# A nanobody against ribosomal protein bS20

The nanobody covers a largely helical surface of the bacterial small ribosomal subunit protein bS20, where hydrophobic side chains lie among serines and positively charged arginines. All structures and binding effects here are computed estimates that await experimental confirmation.

Target sequence: MANTKTAKKQILVSRRNQERNVHFKTMLKTSIKKARTAMAGEDKEAAKAALDAAVKRIYKSATKRLIKKQNASRKVSRLMLAFNRQFGEKAEA

Starting nanobody: QVQLVESGGGLVQAGGSLRLSCAASGRTDNILAMGWFRQAPGKEREFVAVVHWGDGGTDYAHSVKGRFTISRDNAKNTVYLQMNSLKPEDTAVYYCAVLYLEEYHRVRWYWGQGTQVTVSS

Structure prediction before any mutation:
Amino acid sequence: MANTKTAKKQILVSRRNQERNVHFKTMLKTSIKKARTAMAGEDKEAAKAALDAAVKRIYKSATKRLIKKQNASRKVSRLMLAFNRQFGEKAEA
Amino acid sequence: QVQLVESGGGLVQAGGSLRLSCAASGRTDNILAMGWFRQAPGKEREFVAVVHWGDGGTDYAHSVKGRFTISRDNAKNTVYLQMNSLKPEDTAVYYCAVLYLEEYHRVRWYWGQGTQVTVSS
Repeated sequence: MANTKTAKKQILVSRRNQERNVHFKTMLKTSIKKARTAMAGEDKEAAKAALDAAVKRIYKSATKRLIKKQNASRKVSRLMLAFNRQFGEKAEA
Repeated sequence: QVQLVESGGGLVQAGGSLRLSCAASGRTDNILAMGWFRQAPGKEREFVAVVHWGDGGTDYAHSVKGRFTISRDNAKNTVYLQMNSLKPEDTAVYYCAVLYLEEYHRVRWYWGQGTQVTVSS
């Protein structure tokens, strides 16, 4: 009987965590899509802003263990390369 | 700060080979990728090759696939670019580049001084 009360609490906590994780995964997918969509356009500043937002979301997702750090790094580097391919990157001193 | 030291450039005949190297020092704890860009006179800097530091995967510009090979030595934070079957159109200043994760999840490229590669006919 003590396990029944504990089991009910674990079910409620598990549902809360699952719903929150789905929300964060959806936000991640949306943010990456926005960045790639903006990169296909002509507005470099809008694309840079969307890229920066996606990078923050990727690392937030890695912190929450929704994705592995290795995946986060690869996602970021490929987004940065895609940005460079579309808009170029000038040398900085 | 991340410091990059490049070497290996020079003058070579068409069809020849060169090997570039680049070592990163200083703050190397948050490297996401290392690789090479190049800039020919009057042109914008273009991507050549990269190693993604997390999983060791590589990506190449279409124009160099099959001729150039990037590799790394993780222990030394060093990348190498083996350039084979060189063509005059490969003539450029080659820049080592590091993609680094800074504070507050800001990500930026750091650049070496560049090394000249000249391919003569």

Numbering runs sequentially along each chain, without an antibody scheme. At the start, the binder's CDR3 loop supplies most of the hydrophobic contact, covering target V55, Y59, V76, M80 and L81 with help from CDR1 and the framework. CDR2 hydrogen-bonds to target S77 and forms salt bridges with target R74 and R78. Each trial mutates the working design, meaning the best binder so far.

Trial 1. Under A33P and Y104F, predicted affinity falls sharply. Binder A33 in CDR1 only grazes target S77, and Y104 in CDR3 has no steady partner. The variant cannot be placed reliably, so its contacts are unknown. Proline may distort the loop by restricting its backbone.

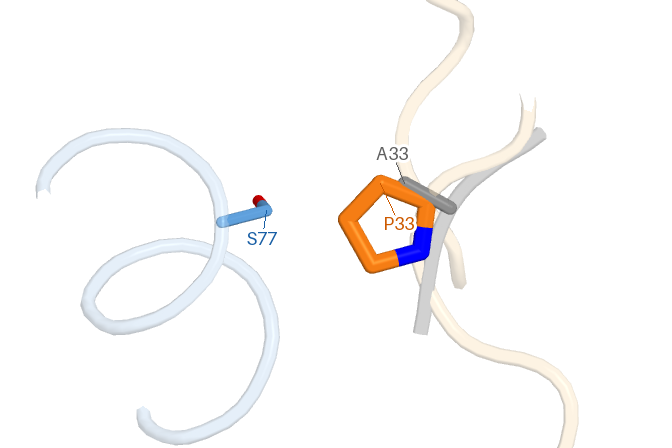
A33P is overlaid on the earlier pose near target S77, with the old side chain gray, the new one orange and the target blue. The close-ups each come from a single predicted structure, whose polar contacts are dashed; the discussion ignores those that don't recur across predictions.

Trial 2. The L99T, V107I variant's predicted binding falls far short of the working design's. Both original CDR3 residues rest against target M80, and V107 also meets target V55 and V76. No dependable pose emerges, but threonine may be too short and polar for this patch, or isoleucine too bulky.

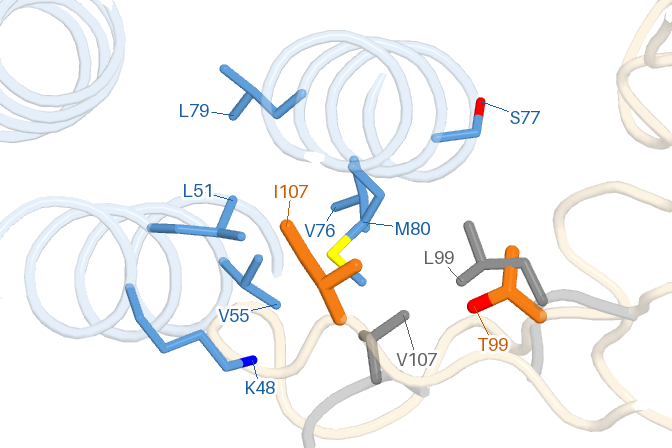
L99T and V107I are overlaid on the earlier pose near target V55, V76, S77 and M80.

Trial 3. Relative to the working design, L32S with W109Y seems to strongly disfavor complex formation in the model. Binder L32 lies against target Y59, S73 and V76, while W109 covers target M80 and L81. The new contacts are uncertain, though both mutations remove hydrophobic surface.

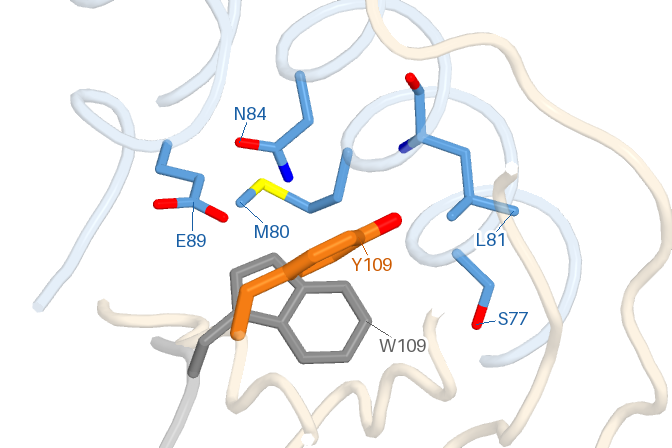
W109Y is shown with target M80, L81 and N84.

Trial 4. G54D with Y104E is flagged as probably looser than the working design in prediction. Binder G54 in CDR2 brushes target Q70, and Y104 has no lasting contact. The variant's position is unresolved, but the result suggests that adding acids is not enough to exploit a basic target.

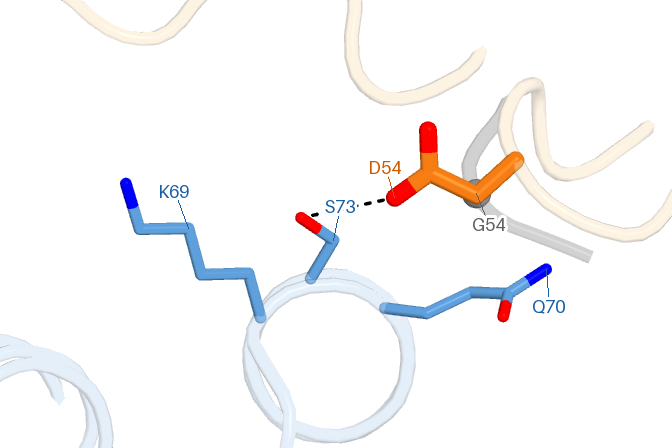
G54D is shown with target K69, Q70 and S73.

Trial 5. Carrying L32V, D55Y and Y104T, the binder is greatly impaired in predicted binding. Valine shortens the CDR1 side chain that reaches target Y59, and tyrosine cannot reproduce the salt bridge from binder D55 to target R74. Either could matter, and no trustworthy structure distinguishes them.

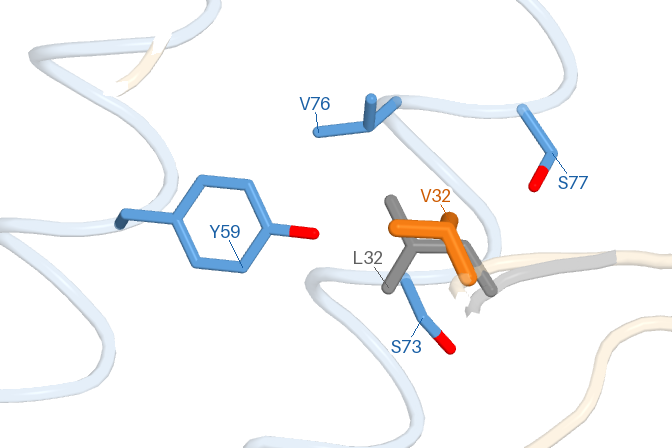
L32V is shown with target Y59, S73 and V76.

Trial 6. Next to the working design, the V50L, D55I, D59R variant is predicted to bind far worse. Binder V50 hardly reaches target L81, but the two CDR2 aspartates pair with target R74 and R78. Although the new geometry is unknown, removing both acids and adding arginine plausibly turns attraction into repulsion.

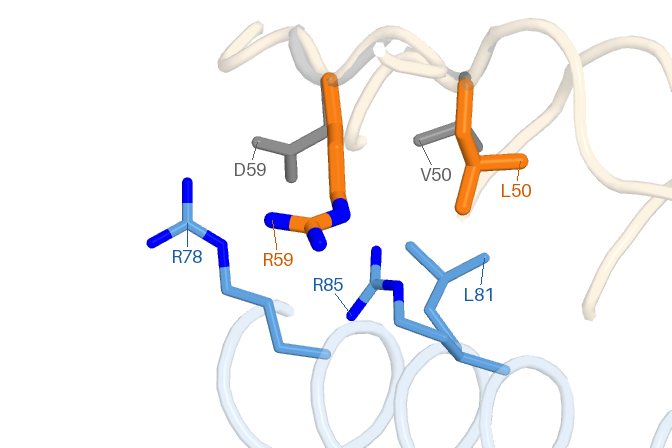
D59R and V50L are overlaid on the earlier pose near target R78, L81 and R85.

Trial 7. Under G54T and W109V, computed affinity drops steeply, and no convincing pose remains. Valine probably cannot span target M80 and L81 as the broad tryptophan ring does. Threonine's branched side chain might also crowd CDR2 near target Q70.

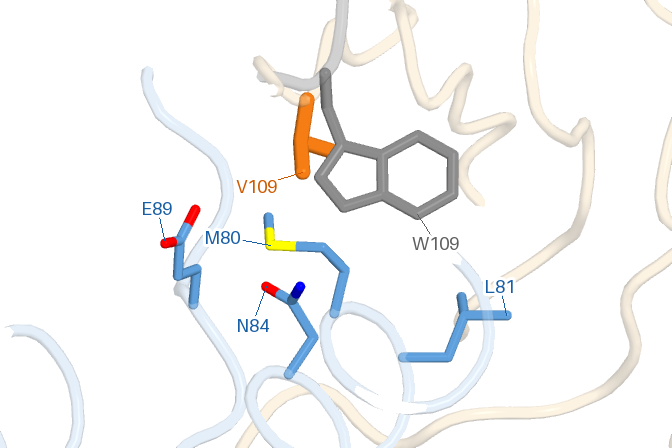
W109V is shown with target M80, L81 and N84.

Trial 8. The L101I, W109F variant's predicted binding underperforms the working design's. In CDR3, L101 originally leans on target Y59, and W109 on target M80 and L81. The replacements cannot be located with confidence, but both remain hydrophobic, which suggests that shape and size matter too.

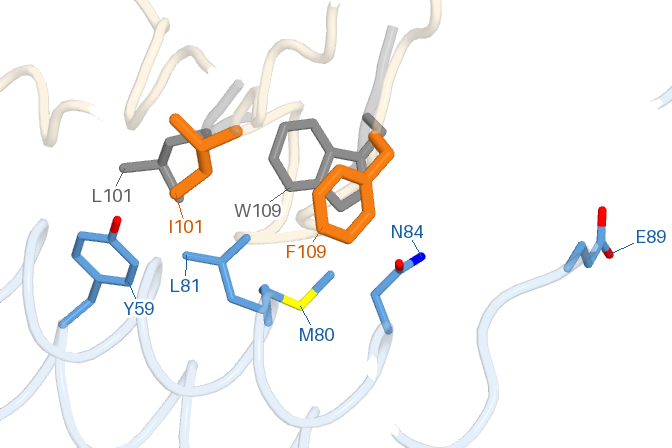
W109F and L101I are shown with target Y59, M80 and L81.

Trial 9. Relative to the working design, A33Y, H52R and R108Y together seem to heavily disfavor the modelled complex. Binder H52 hydrogen-bonds to target S77, with A33 close by, while R108 in CDR3 has no regular partner. Larger side chains may overcrowd that serine, though there is no reliable pose to check.

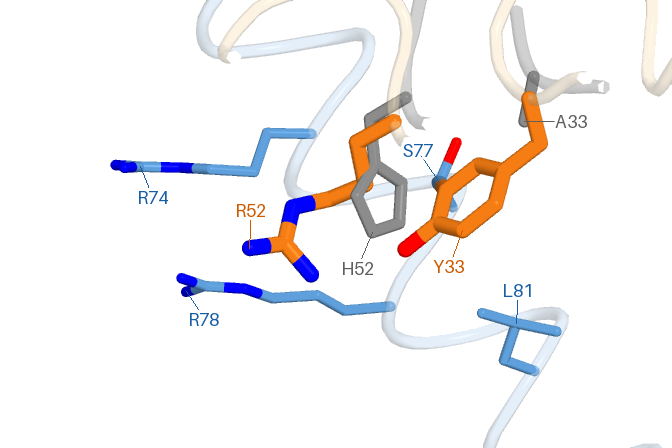
H52R and A33Y are shown with target R74, S77, R78 and L81.

Trial 10. D55E, H105I and W109Y together are flagged as probably much looser in prediction, with no settled pose. Glutamate keeps the charge facing target R74 but changes its reach. Isoleucine removes a ring beside target Y59, and tyrosine offers less cover for target M80 and L81. Any of these could contribute.

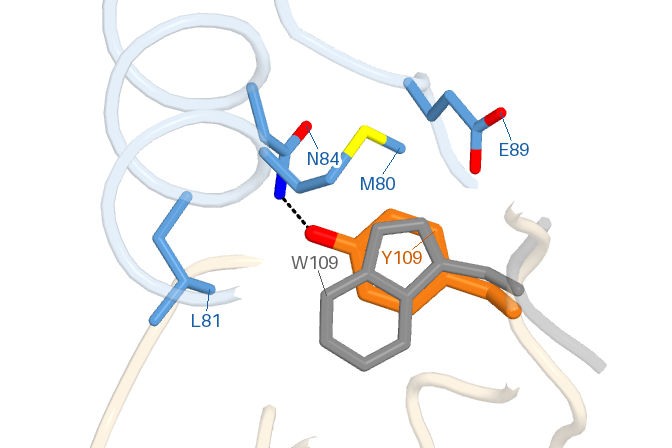
W109Y is shown with target M80, L81, N84 and E89.

Trial 11. Carrying G54A and H105Y, the binder is greatly improved in predicted binding. Where glycine only brushed target Q70, A54 hydrogen-bonds to it through the backbone and nestles against target S73 and R74. Binder Y105 keeps histidine's contact with target Y59, adds target K56 and K60, and hydrogen-bonds to target T63. Elsewhere, binder F47 gains target R85, and binder W109 gains target N84. A methyl group may fill a small gap while the longer ring reaches the lysines' hydrocarbon stems, but their contributions cannot be separated. Both mutations enter the working design.

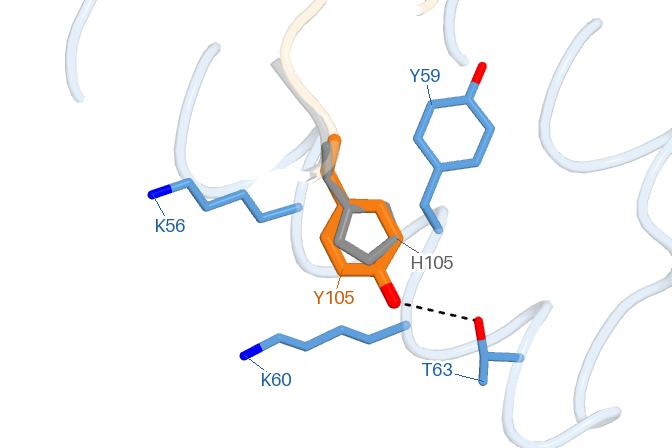
H105Y is shown with target K56, Y59, K60 and T63.

Trial 12. Next to the working design, the L101F, Y105H variant is expected to bind far worse. Both positions border target Y59, and the new arrangement is uncertain. Histidine presumably gives up tyrosine's extra reach, but phenylalanine might also crowd the site, so this is not a clean test of binder Y105.

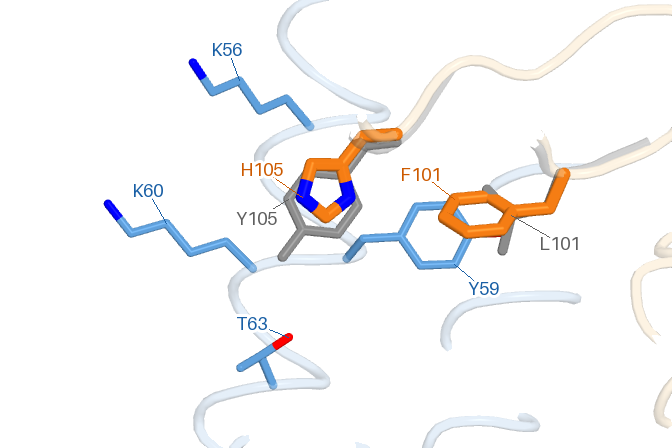
Y105H and L101F are shown with target K56, Y59, K60 and T63.

Trial 13. Under A33N, L101R and R108A, predicted affinity moves upward. Alanine scarcely met target S77, whereas binder N33 hydrogen-bonds to both its side chain and its backbone. That serine also gains a backbone hydrogen bond from binder L32 and loses contact with binder L99. Binder R101 lies against target Y59 as leucine did, and position 108 remains unengaged. Asparagine's amide, which can both donate and accept hydrogen bonds, is a plausible but unisolated cause. All three mutations carry forward.

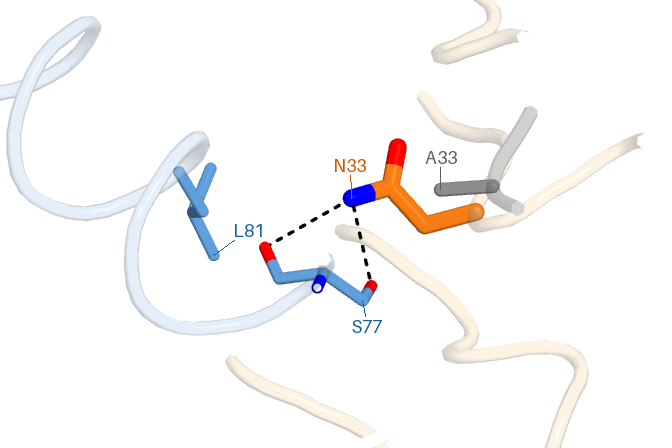
A33N is shown with target S77 and L81.

Trial 14. The H52Y, D55T variant's computed binding badly underperforms the working design's. By now, binder H52 touches target R78 as well as bonding to S77, and binder D55 rests on target R74 with its salt bridge shifted to R78. The variant has no clear placement. Tyrosine may be too large, and threonine lacks the charge.

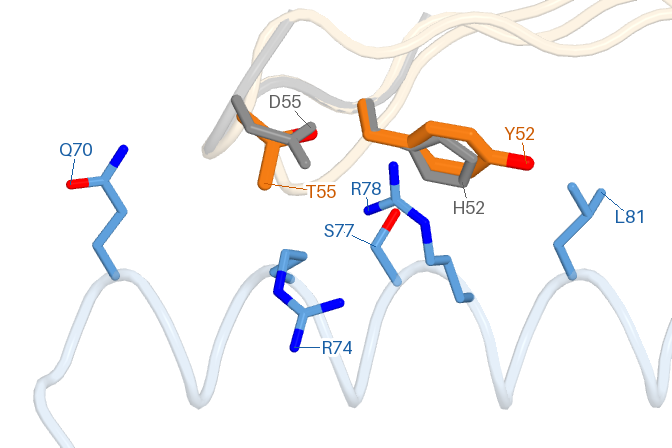
H52Y and D55T are overlaid on the earlier pose near target R74, S77 and R78.

Trial 15. Relative to the working design, D55Q with L99A is predicted to strongly disfavor complex formation. The new contacts are unresolved, but neutral glutamine cannot keep the salt bridge to target R78, and alanine probably falls short of target M80.

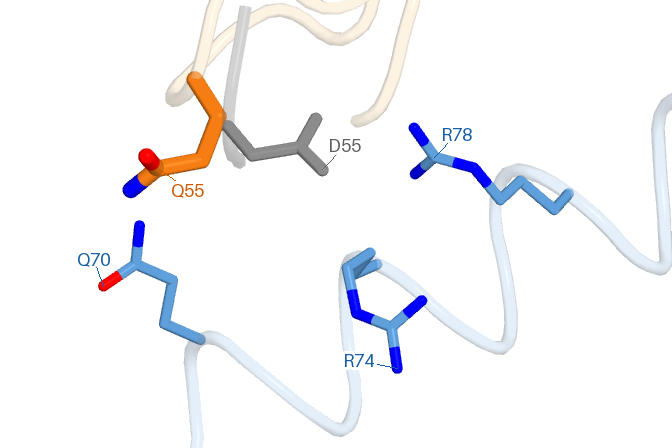
D55Q is overlaid on the earlier pose near target Q70, R74 and R78.

Trial 16. D59P with L99I is flagged as probably far looser in the model, with no credible pose. In the working design, binder D59 sits against target L81, and L99 against target M80. Proline may disturb the CDR2 backbone, while isoleucine's branch near the backbone may spoil the fit.

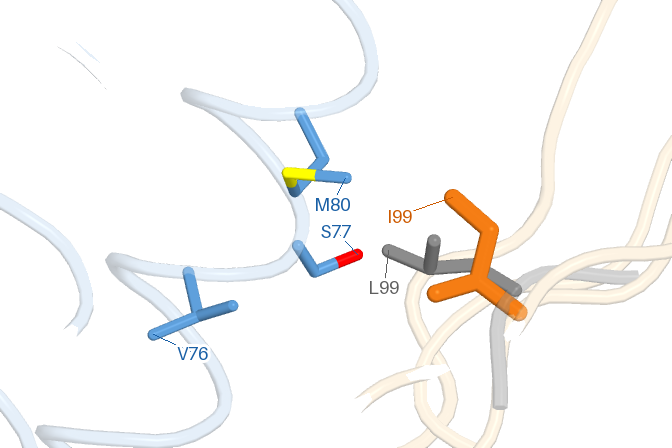
L99I is overlaid on the earlier pose near target V76, S77 and M80.

Trial 17. Carrying G56D and A108R, the binder is essentially unchanged in predicted binding. Neither position, in CDR2 and CDR3 respectively, holds a steady target contact before or after. This suggests that R108A contributed little earlier, although offsetting effects are possible. Neither mutation is kept.

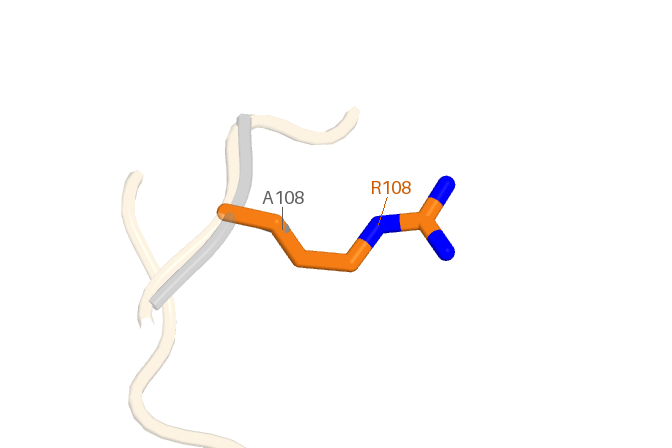
A108R is shown with no target residue close enough to draw.

The best design carries A33N, G54A, L101R, H105Y and R108A. It has a confidently modelled interface and is predicted to bind far better than the start.

Final nanobody: QVQLVESGGGLVQAGGSLRLSCAASGRTDNILNMGWFRQAPGKEREFVAVVHWADGGTDYAHSVKGRFTISRDNAKNTVYLQMNSLKPEDTAVYYCAVLYREEYYRVAWYWGQGTQVTVSS

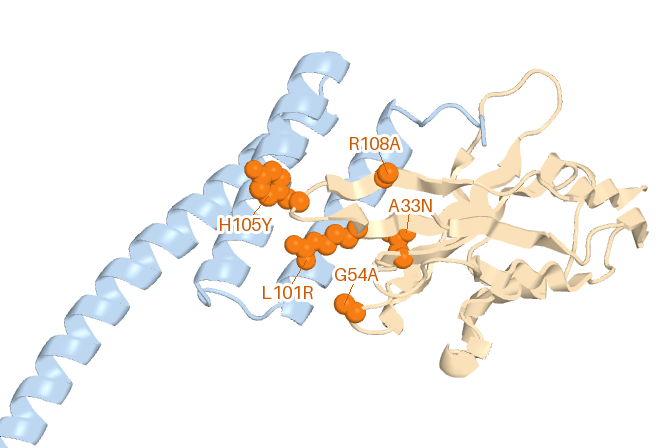
The final complex shows the target in pale blue, the binder in pale orange and the mutated side chains as orange spheres.

The predictions favor a binder that combines hydrophobic cover with well-placed polar groups. Binder L99, V107 and a large aromatic W109 cover target V76, M80 and L81, supported by framework F47. Around target S77, the favored partners are binder N33, H52 and the L32 backbone. A small alanine at binder position 54 fits beside target Q70 and S73, and aspartate at 55 complements target R74 and R78. Against target Y59, the favored design places tyrosine at 105 and accommodates arginine at 101.

The predictions argue against shrinking binder L32 or W109, reshaping L99, enlarging H52, replacing D55, or putting proline at 33 or 59. Because every trial combines mutations, each of these preferences is an inference from grouped changes.